Scientist: What surface of the target does this antibody Fv cover?

Colleague: On holo-[acyl-carrier-protein] synthase, the modelled site takes in a helix and the neighbouring strands and loops. All structures and binding effects here are computed, so experiments might show something different.

Scientist: Here is the target: MIVGLGTDIVEIERIEQKVPQAGDHEALAKCRLAKRVLTESEMAIFVASSKPGRYLAKRFAAKEAAAKALGTGIGRGVSFQHIEISNDANGAPQVNFSGGAAERLALLSGVRGHLSIADEKHYATATVILES

And the starting design, each chain numbered sequentially: VH: EVQLLESGGGLVQPGGSLRLSCAASGFTFSNNQMSWVRQAPGKGLEWVSTINSSAIFTYDAESVKGRFTISRDNSKNTLYLQMNSLRAEDTAVYYCAKNTLASIGNKKIRIIDPWGQGTLVTVSS VL: QSALTQPRSVSGSPGQSVTISCTGTRSDFGDKSFISWYQQHPGKAPKVIIYDVSKRPSGVPDRFSGSKSGNTASLTISGLQAEDEADYYCSAFTLSKMLFGGGTKVTVL

In silico complex, binder last:
Amino acid sequence: MIVGLGTDIVEIERIEQKVPQAGDHEALAKCRLAKRVLTESEMAIFVASSKPGRYLAKRFAAKEAAAKALGTGIGRGVSFQHIEISNDANGAPQVNFSGGAAERLALLSGVRGHLSIADEKHYATATVILES
Amino acid sequence: EVQLLESGGGLVQPGGSLRLSCAASGFTFSNNQMSWVRQAPGKGLEWVSTINSSAIFTYDAESVKGRFTISRDNSKNTLYLQMNSLRAEDTAVYYCAKNTLASIGNKKIRIIDPWGQGTLVTVSS
Amino acid sequence: QSALTQPRSVSGSPGQSVTISCTGTRSDFGDKSFISWYQQHPGKAPKVIIYDVSKRPSGVPDRFSGSKSGNTASLTISGLQAEDEADYYCSAFTLSKMLFGGGTKVTVL
């Protein structure tokens, strides 16, 4: 049973304007937007990325979509740090919940989330479906 | 590195009150639910109360409902248990425990670890 | 009081296997329940040895295993060692409450 659905779209250039140049590992590690949005494991990937701004834009869209699917958006006990995007053995994106996000998922009787990310030159979009 | 340290136990007369504290370190306190579990001398474990990560929801065992109030201060990484109208059967070691809930891929995870070393509450005249 | 049912004691010789049962109601062991096992040595705090029915935390030896069938969870200790002599508690956590079994004393002969 579907217990939640969320989508988000992000203009990549608006994110990229806030992100230091690829390869500048020290500046990337200090990026305020990245520190707010990314978990520790995601931050390591971001710092090493050849396209850190695009990485961050996709994660931002994915986490916003996940929070909308939970019915709260970011806020009301749900933060970006409670939502982590990883990849399964086939390379497909996977959404993981902790903290207030995991609590909210449990209140919905949800057991798993499904995530799809798409991007074009200027935009990233993400869709999350929560399933019981 | 994860540490939970209970304090505030002691001897109290029936009908009295105590406030227990649990100082947490080594993890993101605000990302976790927290629980109190007690153990009367020579007896088994008994759940007392649970509070969610944001302190919006609390859950109490029937034996303590209306008398005990769990709370937390996420800015101080501290869990509390206010115990009122204490009875002899409330005599126990009270443990604080970290209560982690997560959904990773298609798997739900709940792990209650670590536990503190406990603080003794004795209710006796 | 709703409690999970465990045997009071089990015993085995070093190197043998012992199994501790934990029986609850259907509601105690439903799809939303989290089942775990705790080890407690005398005078010490409980320590989780199995969570989510069958998973071991880091540092717990692989001779500890957990399973569930219907409304019964099981903890098996294979290759029993003297240090395994302790009290063992099963637990079920559901939406709003946490249940413990009465505890099982494991004696190593």

What happens with heavy Q33K and A102I together?

Colleague: Predicted binding is weaker. They add a positive charge to CDR-H1 and bulk to CDR-H3, but neither this design nor the start has a reliable pose, so contacts cannot explain why.

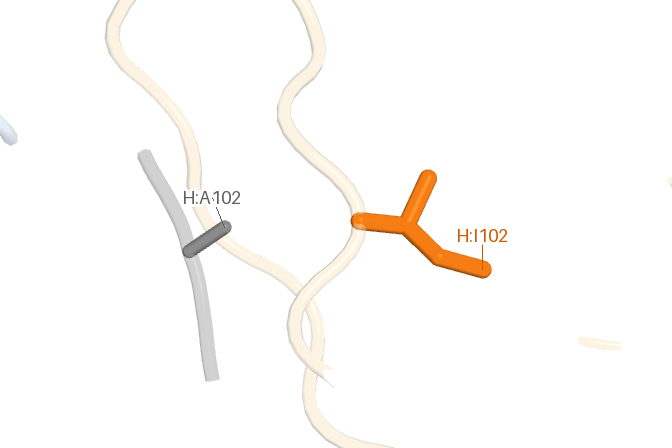
Heavy A102I, with the old binder overlaid on the new pose, the old side chain gray, the new one orange and no target residue (otherwise blue) near enough to draw. Here and below, any dashes link polar atoms that lie close in one sampled model; the text counts only contacts that most of the models share.

Scientist: And heavy L101F, in CDR-H3?

Colleague: That is expected to hurt. An aromatic ring replaces a smaller aliphatic side chain, and the binder's placement remains uncertain.

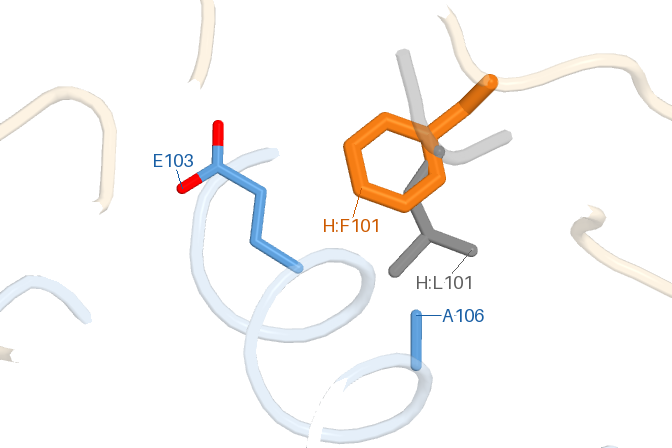
Heavy L101F near target Glu103 and Ala106, with the old binder overlaid on the new pose.

Scientist: What about heavy Q33K alone?

Colleague: Predicted binding is weaker than at the start, again without a dependable pose. Lysine is unfavorable by itself, which leaves the effect of A102I unknown.

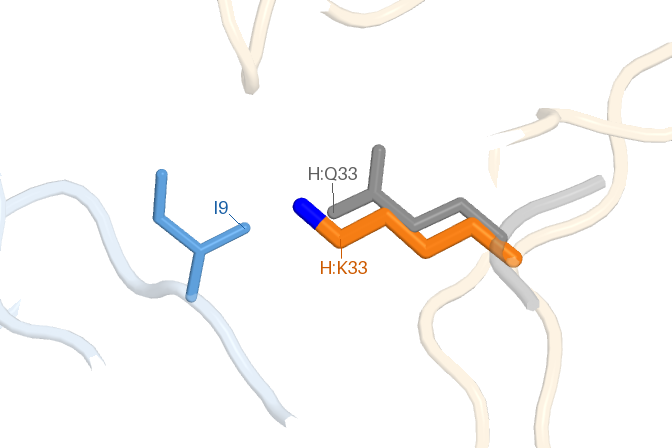
Heavy Q33K near target Ile9, with the old binder overlaid on the new pose.

Scientist: How does heavy F57D fare?

Colleague: It is expected to help, and this design becomes the current lead. Asp57, in CDR-H2, makes no consistent contact with the target, so the gain from trading a hydrophobic ring for a small acid may be indirect.

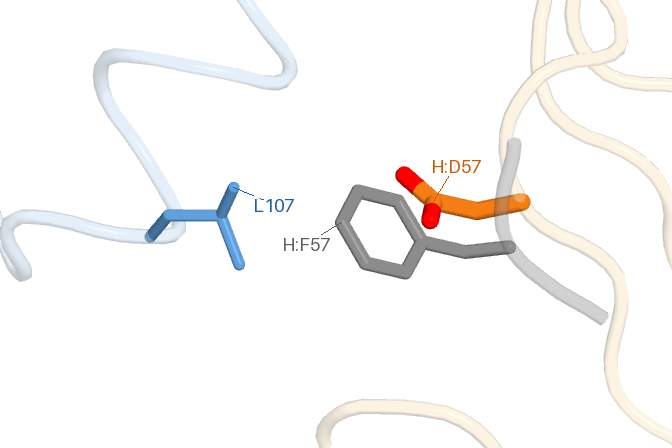
Heavy F57D with target Leu107.

Scientist: What does heavy S54K do to that lead?

Colleague: It makes predicted binding much weaker. Heavy Ser54 only grazes target Gly77, yet with lysine the pose becomes uncertain. A long, charged side chain may not fit beside that target loop.

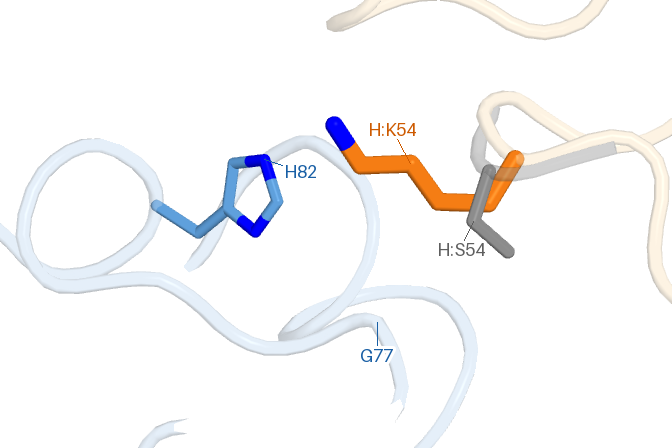
Heavy S54K with target Gly77 and His82.

Scientist: And heavy L101S?

Colleague: The change is expected to hurt. In the current lead, heavy Leu101 rests against Ala102 and Glu103 of the target helix. Serine leaves no reliable pose, perhaps because it offers too little nonpolar surface.

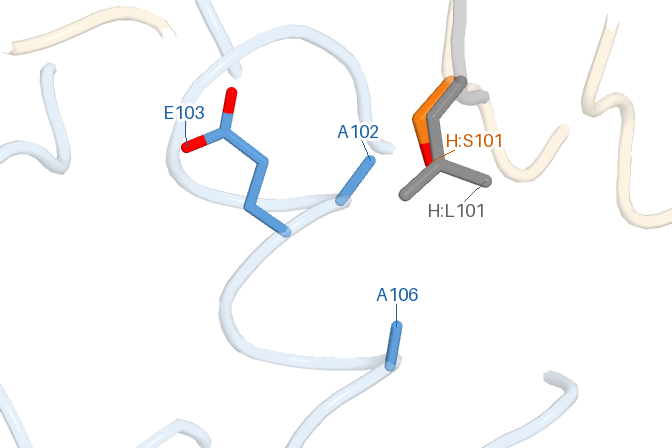
Heavy L101S with target Ala102, Glu103 and Ala106.

Scientist: What about heavy S103G, in the same loop?

Colleague: Predicted binding is far weaker, and the placement becomes unclear. Heavy Ser103 lies against target Phe97 and forms a backbone-to-backbone hydrogen bond with it, while its hydroxyl bonds to the backbone of target Val111. Glycine removes the hydroxyl and may also loosen the loop.

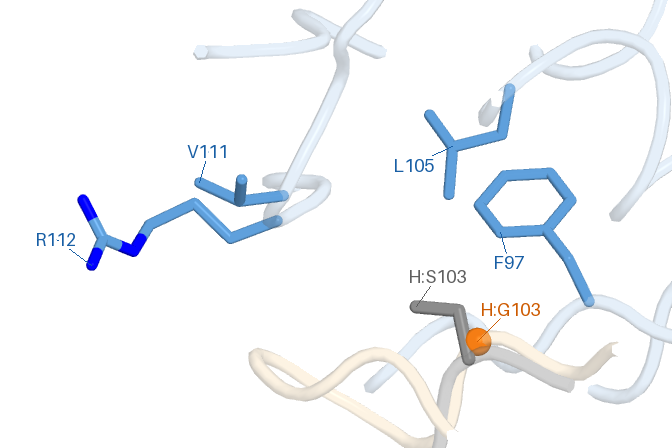
Heavy S103G with target Phe97, Leu105, Val111 and Arg112.

Scientist: How do heavy N52L and A102S do together?

Colleague: They are expected to hurt badly. Heavy Asn52, in CDR-H2, touches and hydrogen-bonds to target Glu103, while heavy Ala102 just brushes target Phe97 and Ala102. No dependable pose remains. Leucine's side chain cannot make that bond, but the two effects cannot be separated.

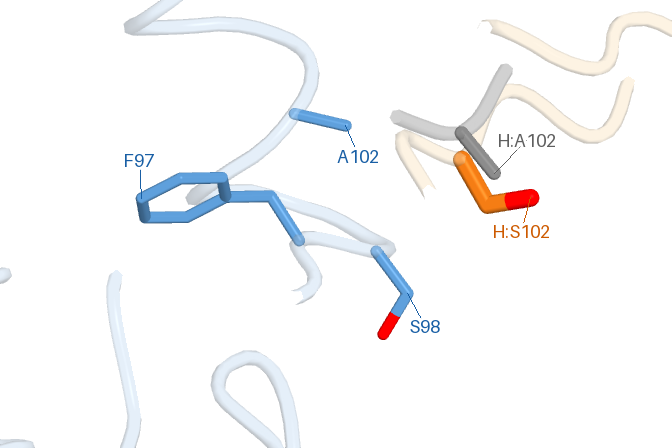
Heavy A102S with target Phe97, Ser98 and Ala102.

Scientist: And heavy N31E, in CDR-H1?

Colleague: Much weaker binding is predicted. Heavy Asn31 hydrogen-bonds to target His82, and its backbone bonds to that of target Gly99. Glutamate, being longer and charged, may upset that geometry, and the pose is no longer well defined.

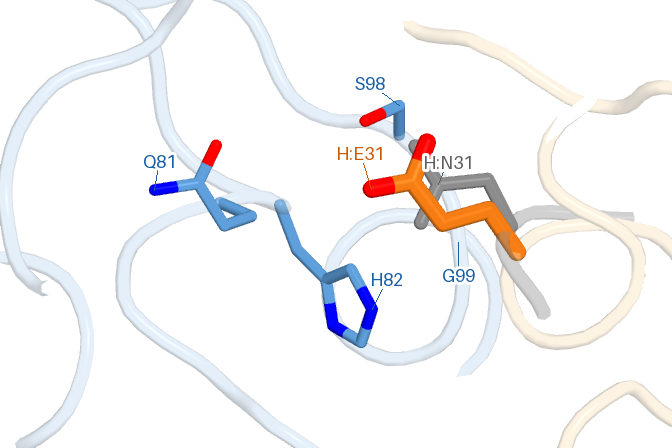
Heavy N31E with target Gln81, His82, Ser98 and Gly99.

Scientist: What does heavy L101D give?

Colleague: Weaker predicted binding, with an uncertain pose. Aspartate plausibly gives up leucine's nonpolar contact with the target helix and brings a negative charge near target Glu103.

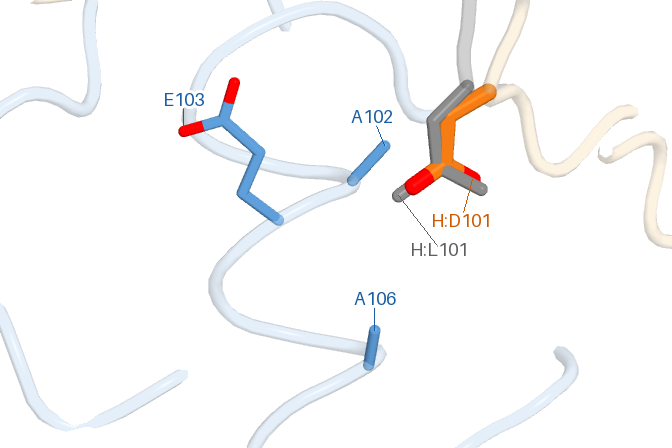
Heavy L101D with target Ala102, Glu103 and Ala106.

Scientist: What about heavy S53D with S54G?

Colleague: The pair is expected to hurt greatly. Heavy Ser53 sits against target Gly99, bonds to the backbone of target Gly100, and hydrogen-bonds to target Glu103 through both backbone and side chain. Afterwards the placement is unreliable. Aspartate could repel that glutamate, though losing heavy Ser54, with its faint touch on target Gly77, may also contribute.

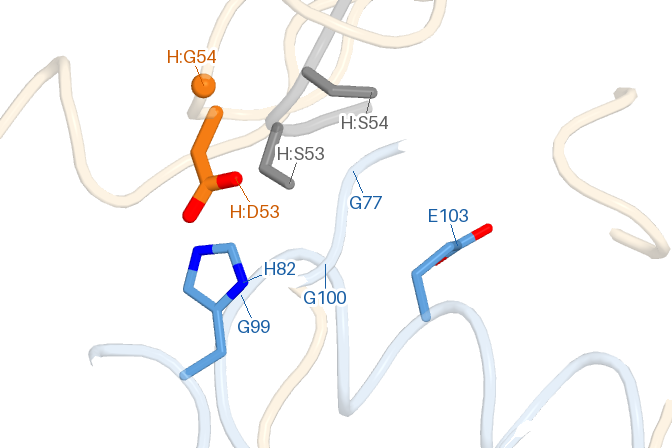
Heavy S53D and S54G with target Gly77, His82, Gly99, Gly100 and Glu103.

Scientist: And heavy I104D, in CDR-H3?

Colleague: Predicted binding becomes far weaker, with no settled pose. Heavy Ile104 only skims target Asn96, which hardly accounts for so large a loss. Its branched side chain may help shape the loop.

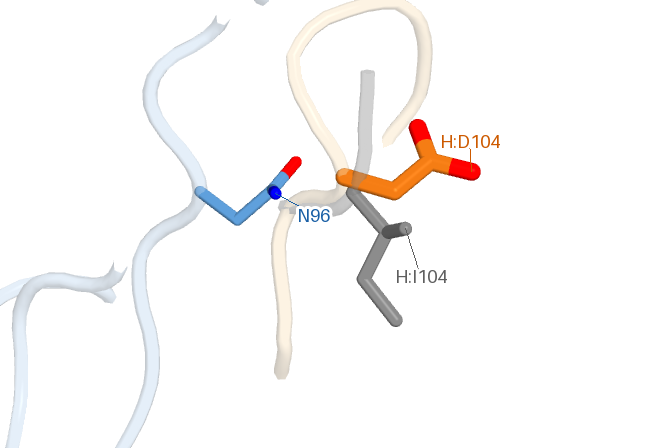
Heavy I104D with target Asn96.

Scientist: How about heavy N106G?

Colleague: Predicted binding is much stronger, so it joins F57D in the current lead. Heavy Asn106 makes only glancing contact with target Val111 and Arg112, whereas the glycine backbone hydrogen-bonds to Arg112. Glycine's conformational freedom may let CDR-H3 turn into position.

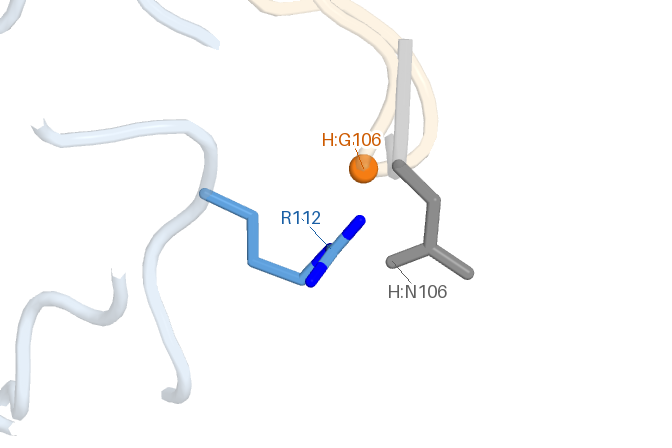
Heavy N106G with target Arg112.

Scientist: What do heavy L101I and K108R do together?

Colleague: They are expected to help, and both are kept. Heavy Ile101 rests on target Ala102 and Glu103, as leucine does. Heavy Arg108 touches target Val111 more lightly than lysine does, and heavy Asn52 loses its packing against target Glu103 but keeps the hydrogen bond. These contacts do not explain the gain, and neither change can be credited alone.

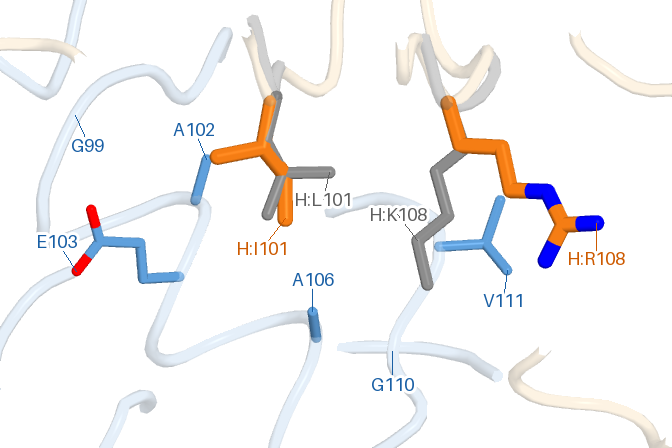
Heavy L101I and K108R with target Gly99, Ala102, Glu103, Ala106, Gly110 and Val111.

Scientist: Which design is best overall?

Colleague: That one, carrying heavy F57D, L101I, N106G and K108R. Its interface is confidently modelled, and its predicted binding is far stronger than the start's.

Its sequence is: VH: EVQLLESGGGLVQPGGSLRLSCAASGFTFSNNQMSWVRQAPGKGLEWVSTINSSAIDTYDAESVKGRFTISRDNSKNTLYLQMNSLRAEDTAVYYCAKNTIASIGGKRIRIIDPWGQGTLVTVSS VL: QSALTQPRSVSGSPGQSVTISCTGTRSDFGDKSFISWYQQHPGKAPKVIIYDVSKRPSGVPDRFSGSKSGNTASLTISGLQAEDEADYYCSAFTLSKMLFGGGTKVTVL

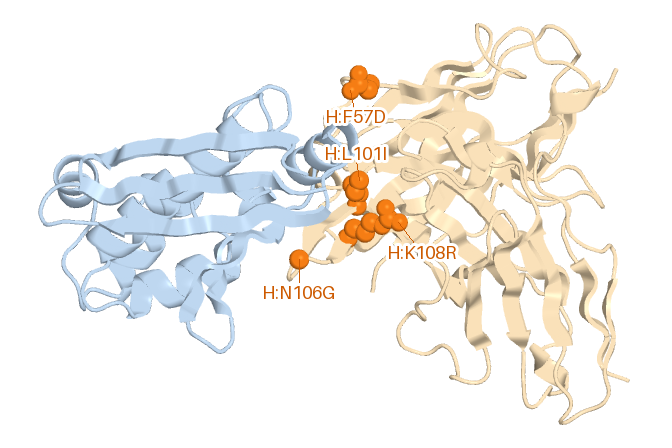
The whole final complex, with the target pale blue, the binder pale orange and side chains that differ from the start as orange spheres.

Scientist: So what does this target want from a binder?

Colleague: The predictions favor compact, neutral hydrogen-bonding side chains: heavy Asn31 for target His82, heavy Asn52 and Ser53 for target Glu103, and heavy Ser103 for the backbone of target Val111. Heavy Gln33 also lies against target Glu103.

CDR-H3 adds backbone bonds from heavy Ser103, Gly105 and Gly106 to target Phe97, Asn96 and Arg112, respectively. Aliphatic side chains supply packing: heavy Ile101 and light Leu95 on the helix, the latter at target Ala106 and Leu107, heavy Ile104 on target Asn96, and heavy Ile56 on target Arg76. Heavy 57 prefers aspartate to phenylalanine despite making no steady contact.

In the heavy chain, the predictions disfavor lysine at 33 or 54, acids at 31, 101 or 104, serine or phenylalanine at 101, and glycine at 103. The pairs N52L with A102S and S53D with S54G are also best avoided.